# Loop substitutions in a nanobody against a bacterial PpiC domain

The target was the PpiC domain-containing protein from a Verrucomicrobiota bacterium.

Target sequence: MRQINAKRFITISPHMVEEYYQNHVRDFLQPDRVKLRMIYLAPESSPDVEATAKEVLSQVESGSDFSQLARKYSDYNRAGGGLFQDNNGWVERDGLKSELAEAAFQLRPGQASGIISLSTAQGAKAFYILQVEEVKKATVTPLSSIRDAIESTLVAAESEKVQKEWIDRLKRDAYIEKFL

Starting nanobody, with both chains numbered sequentially from the first residue shown: QVQLVESGGGSVQAGGSLRLSCAASGNTSGIFATGWFRQAPGKEREGVAALDWMDRDTYYADSVKGRFTVSLDNAKNTVYLQMNSLKPEDTALYYCAADSRLLDDGYLDEERYDYWGQGTQVTVSA

The two are predicted to dock like this:
């Protein structure tokens, strides 16, 4: 009965949904993302890893297929042509080392980076070459696509508030009896 | 997307050794780092050891340096924690964790890791 009564009195208007959406717009932001391939050359991948990186870049600039070069040279996901494996290759800026993120998010679809050299914890150099296949710009999820989800959130929040007010009333009644 | 299963926990006398395993399944080619964490009764969870999957660099808390060794068997997608010279203070619930982001720090910080195992108990008797 009491749970049924709480649900009976909850009404969520279109204005409440719109107000929630506008007050929580950051929760609906989809950030910039790139679909990323990487050729990673570990310090021990060849006798002269820097020379190997330059050779790979030369072939990229000459129009060789990046995924096939990754299958030949990369120490990262060689079998998959260097494609980032999580999220079907899609990466946000804050999912990458800052040097890699800066390079990746400046690239146009189909474009590859130059050589990026980073030191390992042991002081040796590793080399990266990146290619962006696709770009998704930041966007805000339209209200029309999430209206029901927001309504459910508001129903749950109002239900909890109504139950809390009822419980608090019961606690005050019990508190009075305890001290009588 | 990534599932982690710890094993190898148990009871041992002080000075003894245990080897913990963290078997990864699912999208394991997307793992860039694995970390080992522990939580002793009444204490906060702390980073113990970690390994970068790309360059195999290893990281250790000062309290375990020289006694614990982390390693990766890439063919089995399994990270090991070899614990030697165990002390009663090492008694804790041990968790493995994995990260699928390509980051450059925070290997012993639990906030870095998105995927967690259920934990395996290690008990070291005096």
């Amino acid at each position: 009965m009491r749970q049924i009564n709480a649900k009976r009195f909850i009404t969520i208007s279109p204005h409440m949904v719109e107000e929630y959406y506008q007050n929580h717009v950051r929760d609906f932001l989809q950030p910039d993302r790139v679909k990323l391939r990487m050729i990673y050359l570990a310090p021990e991948s060849s006798p002269d890893v820097e020379a190997t990186a330059k050779e790979v870049l030369s072939q990229v600039e000459s129009g060789s297929d990046f995924s096939q070069l990754a299958r030949k040279y990369s120490d990262y996901n060689r079998a998959g042509g260097g494609l980032f494996q999580d999220n079907n290759g899609w990466v946000e800026r804050d999912g990458l080392k800052s040097e890699l993120a800066e390079a990746a998010f400046q690239l146009r679809p189909g474009q590859a980076s130059g050589i990026i050299s980073l030191s390992t914890a042991q002081g040796a150099k590793a080399f990266y070459i990146l290619q962006v296949e696709e770009v998704k710009k930041a966007t805000v999820t339209p209200l029309s696509s999430i209206r029901d989800a927001i309504e459910s959130t508001l129903v749950a929040a109002e239900s909890e508030k109504v139950q809390k007010e009822w419980i608090d009333r019961l606690k005050r009644d019990a508190y009075i009896e305890k001290f009588l | 997307q990534v599932q982690l299963v710890e094993s190898g926990g148990g009871s041992v006398q002080a000075g003894g050794s245990l080897r913990l395993s963290c078997a990864a399944s699912g999208n394991t080619s997307g793992i860039f780092a694995t970390g080992w964490f522990r939580q002793a009764p009444g204490k906060e969870r702390e980073g113990v050891a970690a390994l970068d999957w790309m360059d195999r660099d290893t990281y250790y808390a000062d309290s375990v340096k020289g006694r614990f060794t982390v390693s990766l068997d890439n063919a089995k997608n399994t990270v090991y924690l070899q614990m030697n010279s165990l002390k009663p203070e090492d008694t804790a619930l041990y968790y493995c964790a994995a990260d699928s982001r390509l980051l450059d720090d925070g290997y012993l910080d639990e906030e870095r890791y998105d995927y967690w195992g259920q934990g395996t108990q290690v008990t070291v008797s005096a």

The structures described here were computed, and so was every judgement about binding; none of it was measured in an experiment.

## CDR2 and the target's tyrosines

The first mutant carried Met54Val, in the second binding loop (CDR2). With this swap, the complex with the target appeared far less stable in the model than the starting design, which remained the incumbent. Met54 had rested against the target's Tyr40 and Tyr76, a largely aromatic surface. Valine is also apolar, but the model found no placement for it that could be trusted. A plausible reason is size: the shorter side chain offered less surface to cover the tyrosine rings.

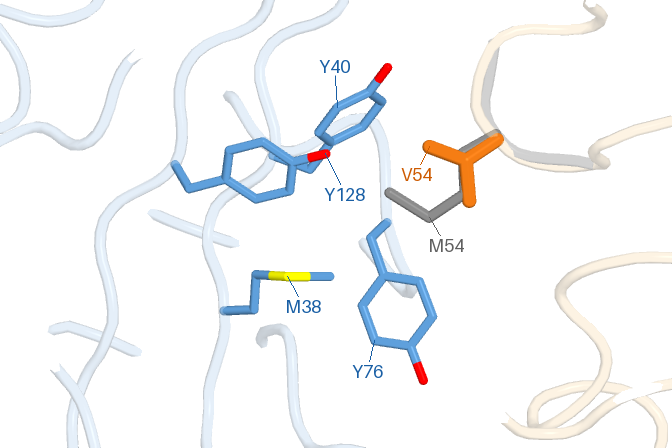
Close-up of Met54Val laid onto the earlier design's pose, with the old side chain in gray, the new one in orange and the target's Met38, Tyr40, Tyr76 and Tyr128 in blue. In every panel, a dashed line is a polar contact in that particular model; some don't hold up in repeat predictions, and the text doesn't count them.

## The CDR1 turn and the tip of CDR3

The next mutant combined Ser29Gly in CDR1 with Leu102Phe in CDR3. Its predicted binding was improved relative to the incumbent, so both swaps were carried forward. Ser29 had only skimmed the target's Tyr76 and Gln85, whereas the backbone of Gly29 formed a hydrogen bond to Gln85. Leu102 had sat among the target's Met38, Phe84, Lys97 and Leu100, with its backbone paired to that of Gly95 and Lys97. Phe102 kept all of this and also reached Tyr128. Either change might have accounted for the gain, and this mutant alone could not separate them.

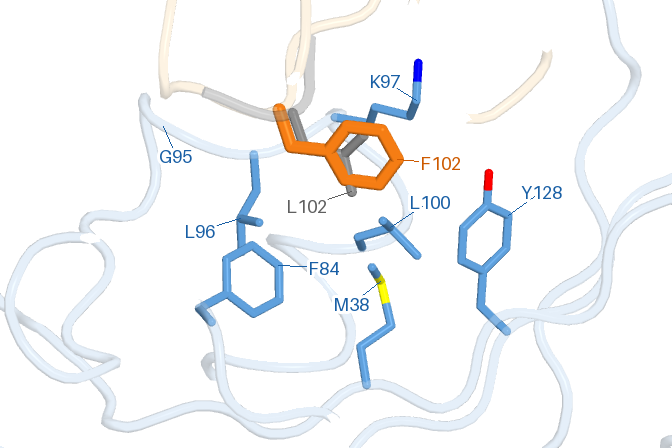
Close-up of Leu102Phe with the target's Met38, Phe84, Gly95, Leu96, Lys97, Leu100 and Tyr128.

Gly29Ser and Phe32Ala, both in CDR1, were then introduced together. Set against the incumbent, the pair underperformed by a wide margin in the prediction, and neither swap was kept. Gly29 had supplied the backbone hydrogen bond to Gln85, and Phe32 had lain against the target's Tyr76 and Phe84. In the mutant, neither position settled into a reliable arrangement. Serine at 29 had been tolerated in the starting design, so the loss of the aromatic ring at 32 was the likelier cause, although the two swaps were not tested apart.

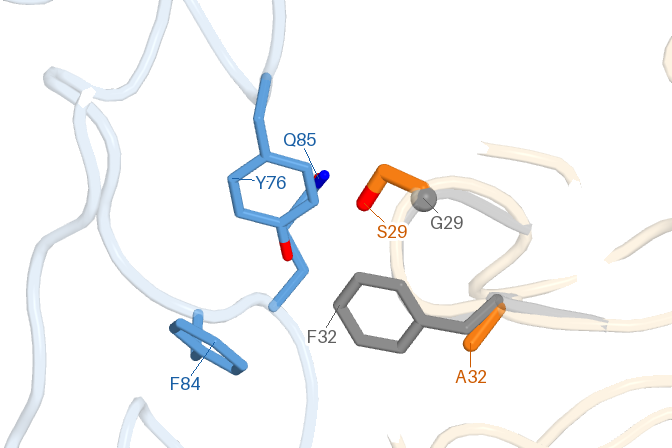
Close-up of Gly29Ser and Phe32Ala laid onto the earlier design's pose, with the target's Tyr76, Phe84 and Gln85.

Phe102Leu returned CDR3 residue 102 to its original leucine while leaving Gly29 in place. From what the model said, this swap likely enhanced binding, and it became part of the incumbent. Leu102 gave up Tyr128 but retained Met38, Phe84, Lys97 and Leu100, along with the backbone pairing to Gly95 and Lys97. Elsewhere, the binder's Asp57 lost a hydrogen bond to the target's Gln122. The contacts therefore did not explain the gain; perhaps the smaller side chain simply fitted this pocket with less crowding. The result also clarified the earlier pair: with leucine restored, the design differed from the start only by Ser29Gly, which was thus predicted to be favorable on its own.

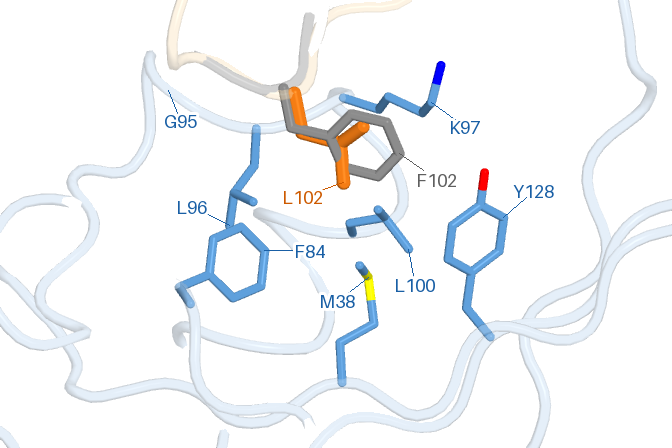
Close-up of Phe102Leu with the target's Met38, Phe84, Gly95, Leu96, Lys97, Leu100 and Tyr128.

## Gly30 and its surroundings

Gly30His in CDR1 was paired with Asp55Tyr in CDR2. Carrying both swaps, the complex appeared far less stable in the model than the incumbent, and neither was retained. Gly30 had lain at the edge of the target's Gln85, and Asp55 had made only slight contact with Tyr40 and Thr120. Neither replacement could be placed with confidence. Both were much larger than the residues they replaced, so crowding was a reasonable suspicion, but the pair left open which swap did the damage.

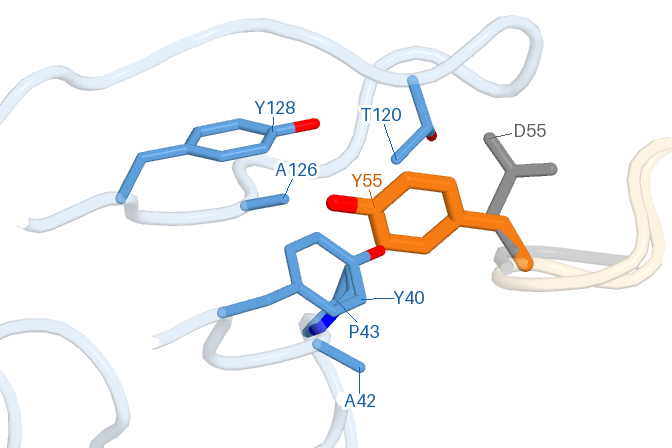
Close-up of Asp55Tyr laid onto the earlier design's pose, with the target's Tyr40, Ala42, Pro43, Thr120, Ala126 and Tyr128.

Gly30Asp tested the same CDR1 position alone. The predicted binding was greatly weakened relative to the incumbent, and glycine stayed. Once again the slight contact with Gln85 gave way to a model without a dependable pose. Aspartate is smaller than histidine, which suggested that there was little room here for any side chain at all.

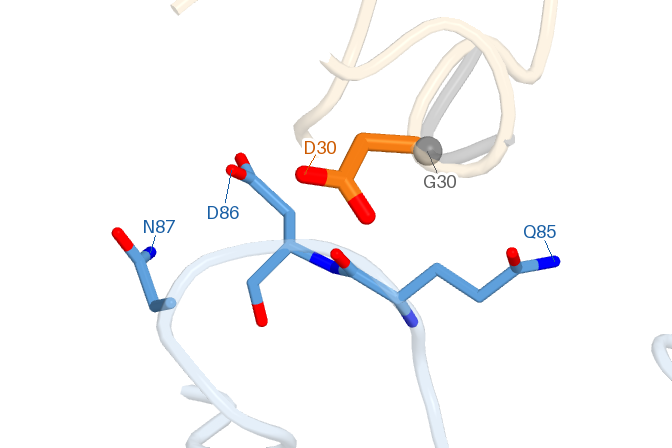
Close-up of Gly30Asp laid onto the earlier design's pose, with the target's Gln85, Asp86 and Asn87.

## Hydrophobic residues across the three loops

Phe32Met in CDR1 and Leu102Trp in CDR3 were tried together. Compared with the incumbent, this mutant was predicted to underperform heavily, and it was set aside. Phe32 had covered the target's Tyr76 and Phe84, while Leu102 had occupied the site formed by Met38, Phe84, Lys97 and Leu100. With methionine and tryptophan in their places, the model no longer gave a trustworthy account of either contact. The first swap removed an aromatic ring and the second added considerable bulk; either could have been responsible.

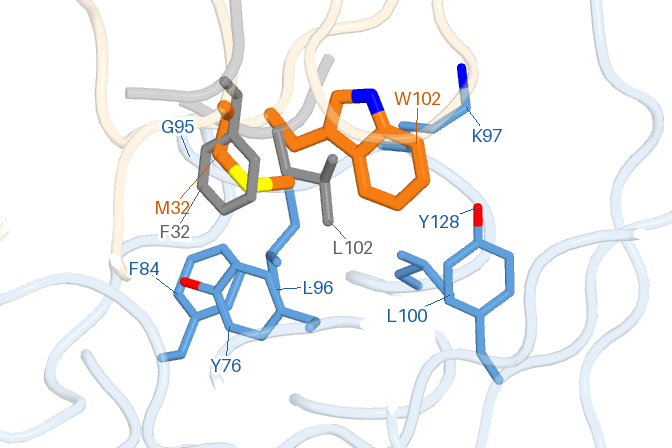
Close-up of Leu102Trp and Phe32Met with the target's Tyr76, Phe84, Gly95, Leu96, Lys97, Leu100 and Tyr128.

Met54Leu returned to the CDR2 position that faces the tyrosines. From what the model said, the swap likely enhanced binding, and Leu54 joined Gly29 in the incumbent. Met54 had by then been resting on the target's Met38 and Tyr40; Leu54 lay on Tyr40 and Tyr76 instead. Leucine is apolar and larger than valine, so it probably had enough surface to cover the rings. Why it should have surpassed methionine was not evident from the contacts.

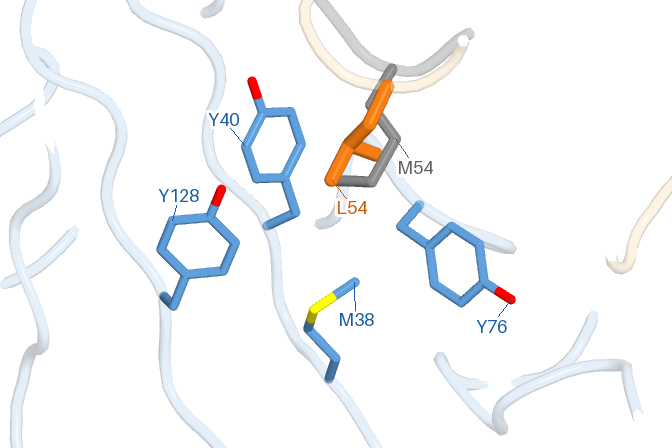
Close-up of Met54Leu with the target's Met38, Tyr40, Tyr76 and Tyr128.

## CDR1 at Gln85 and CDR2 at the tyrosines

Gly30Ile placed a branched, apolar side chain in CDR1. Carrying it, the complex appeared far less stable in the prediction than the incumbent, so Gly30 was kept. The isoleucine did find a place, against the target's Gln85 and Asp86, which glycine had only grazed. Around it, however, the binder's Asn27 lost its side-chain hydrogen bond to the backbone of Gln85, the backbone bond from Gly29 moved from Gln85 to the backbone of Asn77, and Ser100 left Asp86 for a backbone hydrogen bond to Gln85. Asp55 gained contact with Thr120. The added bulk seemed to have bought its own contact by disturbing its neighbors.

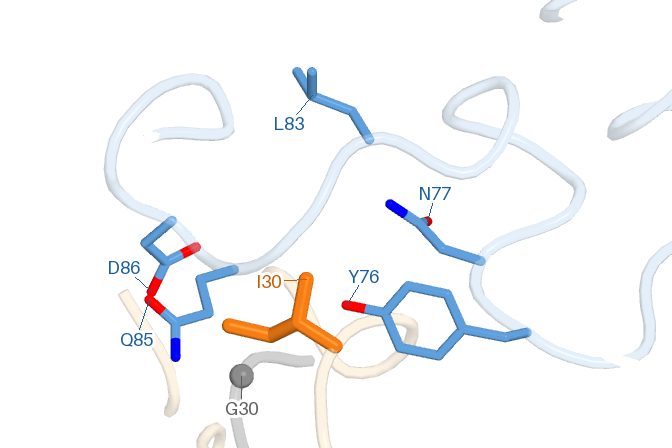
Close-up of Gly30Ile with the target's Tyr76, Asn77, Leu83, Gln85 and Asp86.

Leu54Phe in CDR2 was combined with Tyr107Trp in CDR3. The predicted binding was severely weakened relative to the incumbent, and both swaps were dropped. Phe54 touched more of the target than Leu54 had, spreading over Met38, Tyr40, Tyr76 and Tyr128, with a backbone hydrogen bond to Tyr40. Tyr107 had made only passing contact with Lys97, and Trp107 made none that lasted. Meanwhile, Asn27 lost a hydrogen bond to Asp86, Leu102 came away from Phe84, and the backbone of Leu103 lost its bond to Lys97. The larger side chains may have shifted the binder as a whole, but the cause could not be assigned to either one.

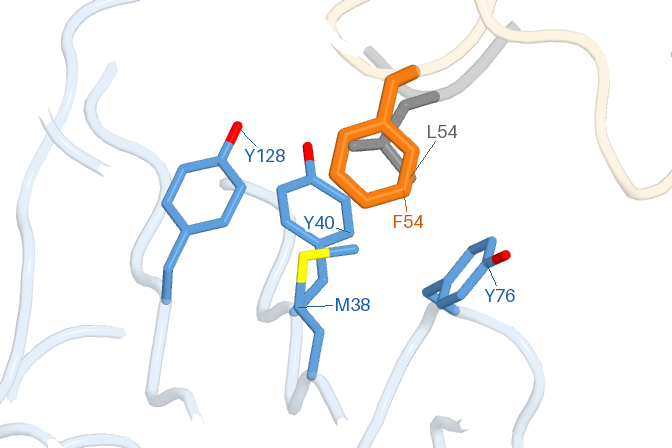
Close-up of Leu54Phe with the target's Met38, Tyr40, Tyr76 and Tyr128.

## The periphery of CDR3 and CDR2

Glu110Leu lay in the later part of CDR3. Against the incumbent, the mutant was predicted to be about an even match, and the incumbent was left unchanged. Neither glutamate nor leucine held any steady contact with the target, so replacing a charged side chain with an apolar one probably mattered little here.

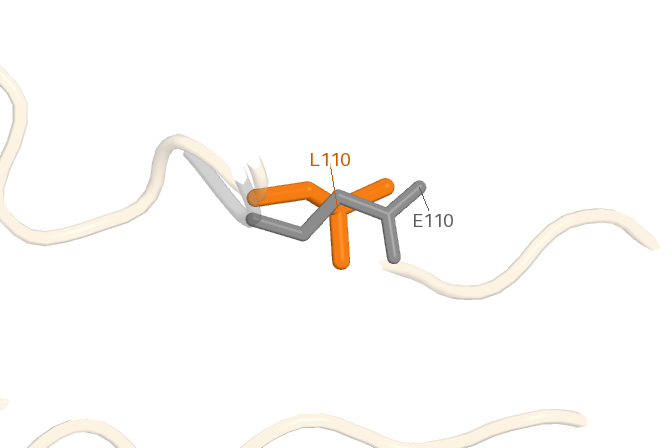
Close-up of Glu110Leu, with no target residue close enough to be drawn.

Asp55Thr in CDR2 was added to the same Glu110Leu swap. From what the model said, the combination likely had almost no effect on binding, and neither swap was adopted. Asp55 had brushed Tyr40 and Thr120; Thr55 brushed Tyr40 and Tyr128. Residue 110 again stood clear of the target. Such marginal contact at 55 was probably too slight for the loss of charge to register.

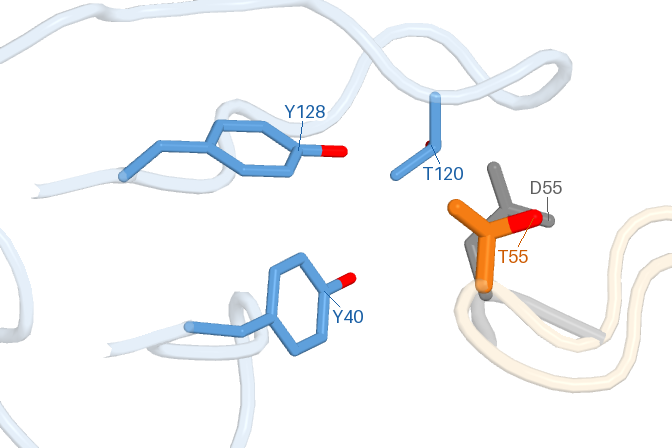
Close-up of Asp55Thr with the target's Tyr40, Thr120 and Tyr128.

Asp104Asn removed a negative charge from CDR3. Carrying it, the complex appeared about as stable in the model as the incumbent, which kept its aspartate. Asp104 had rested on the target's Lys97, an oppositely charged partner, but also lay near Glu99, which carries the same charge. Asn104 remained against Lys97. Losing the attraction and the repulsion together may have roughly balanced out.

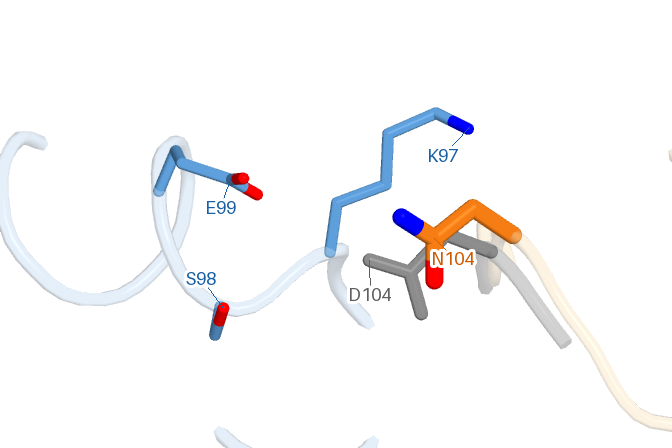
Close-up of Asp104Asn with the target's Lys97, Ser98 and Glu99.

## Residues 29 and 59

Gly29Phe put a large aromatic side chain on the CDR1 turn. The predicted binding was weakened relative to the incumbent, and Gly29 was retained. Phe29 lay against Gln85, but its backbone hydrogen bond now went to Tyr76 instead of Gln85. Asn27 lost its bond to Asp86, while Ser100 gained one to that residue and Asp55 gained contact with Thr120. The bulk of the ring probably kept the backbone from its former position beside Gln85.

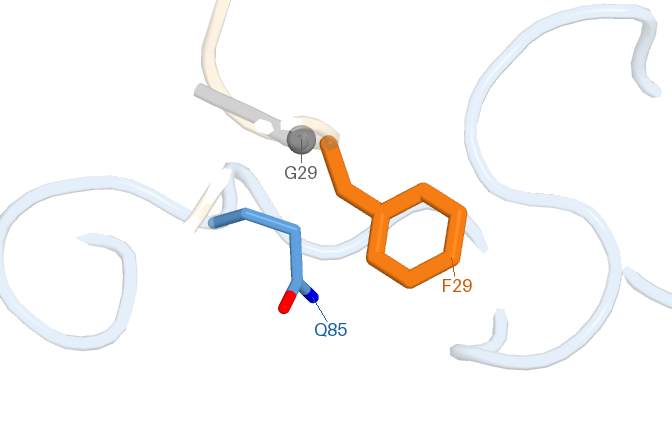
Close-up of Gly29Phe with the target's Gln85.

Tyr59Val shortened a CDR2 side chain. Set beside the incumbent, it roughly matched it in the prediction, and Tyr59 stayed. The tyrosine had only grazed the target's Ala121, and the valine made no steady contact. The ring appeared to contribute little at this edge.

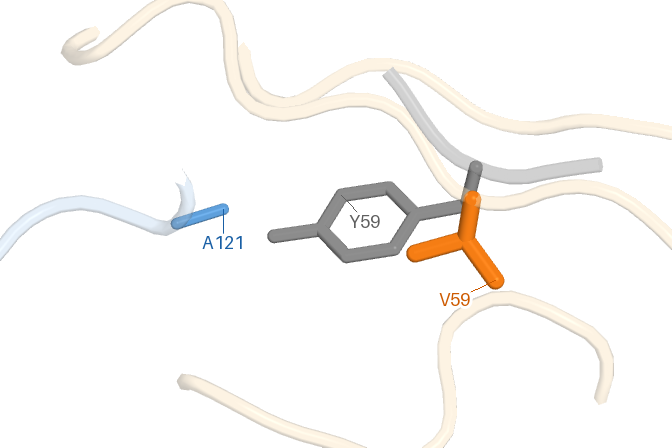
Close-up of Tyr59Val with the target's Ala121.

Gly29Leu tested an aliphatic side chain on the CDR1 turn. From what the model said, it likely diminished binding, and the glycine was kept. As with phenylalanine, the side chain lay on Gln85 while the backbone hydrogen bond passed to Tyr76. Asp55 gained contact with Thr120, and Asp104 formed a salt bridge with Lys97, yet these additions did not rescue the prediction. Since an aliphatic and an aromatic residue fared alike, size was the likelier problem.

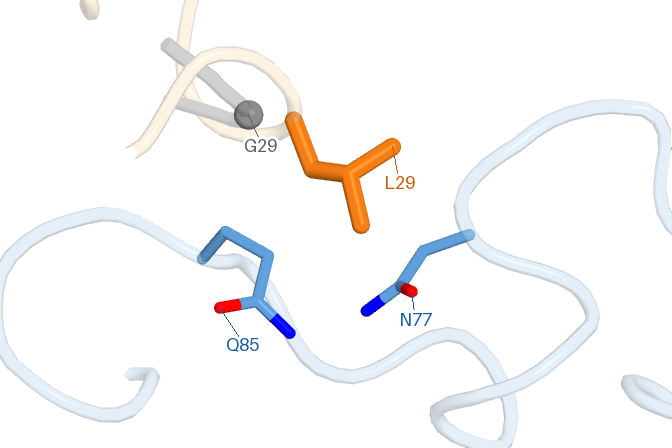
Close-up of Gly29Leu with the target's Asn77 and Gln85.

## The complete complex

The overall best design was the one that had stood since Met54Leu. It differed from the start by Ser29Gly and Met54Leu, and its predicted binding was far better.

Best design: QVQLVESGGGSVQAGGSLRLSCAASGNTGGIFATGWFRQAPGKEREGVAALDWLDRDTYYADSVKGRFTVSLDNAKNTVYLQMNSLKPEDTALYYCAADSRLLDDGYLDEERYDYWGQGTQVTVSA

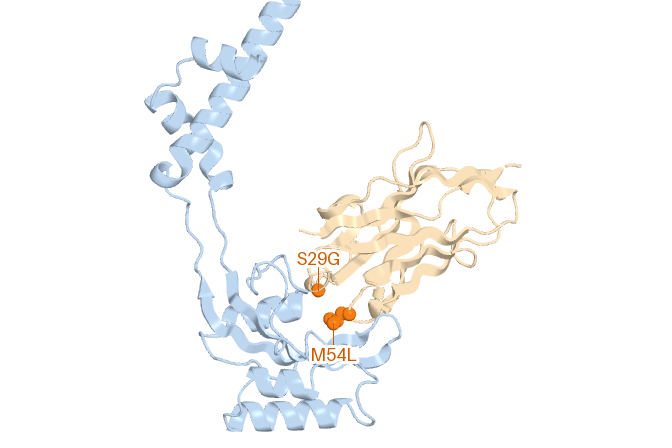
The whole final complex, with the target in pale blue, the binder in pale orange and the side chains that differ from the start shown as orange spheres.

## What this target wants from a binder

The predictions favored a medium-sized, apolar side chain at the center of each hydrophobic contact. At CDR3 residue 102, leucine suited the site formed by the target's Met38, Phe84, Lys97 and Leu100; phenylalanine was predicted to be weaker, and tryptophan failed in company with another swap. At CDR2 residue 54, leucine was favored over methionine against Tyr40 and Tyr76, and valine fared badly. Phenylalanine there also failed, but only alongside Tyr107Trp. An aromatic residue at 32 appeared valuable beside Tyr76 and Phe84, although its replacements were never tested alone.

Near Gln85, the predictions favored leaving space. Glycine at 29 was preferred to serine, phenylalanine and leucine, and glycine at 30 to aspartate and isoleucine; histidine at 30 was tried only in a failed pair. Bulk at these positions was best avoided, even when it created contacts of its own.

Several polar and backbone interactions framed this core in the final model: the side chain of Asn27 with Gln85 and Asp86, that of Asp57 with the backbone of Ala121, and the backbones of residues 102 and 103 with the strip around Lys97. None of these binder residues except 102 was varied, so their importance was inferred from contacts alone. Residues 59, 104 and 110 tolerated the swaps tried, as residue 55 did with threonine, which made them places to adjust other properties rather than likely sources of stronger predicted binding. Throughout, additional contact was a poor guide by itself: the favored changes were those that fitted without displacing their neighbors.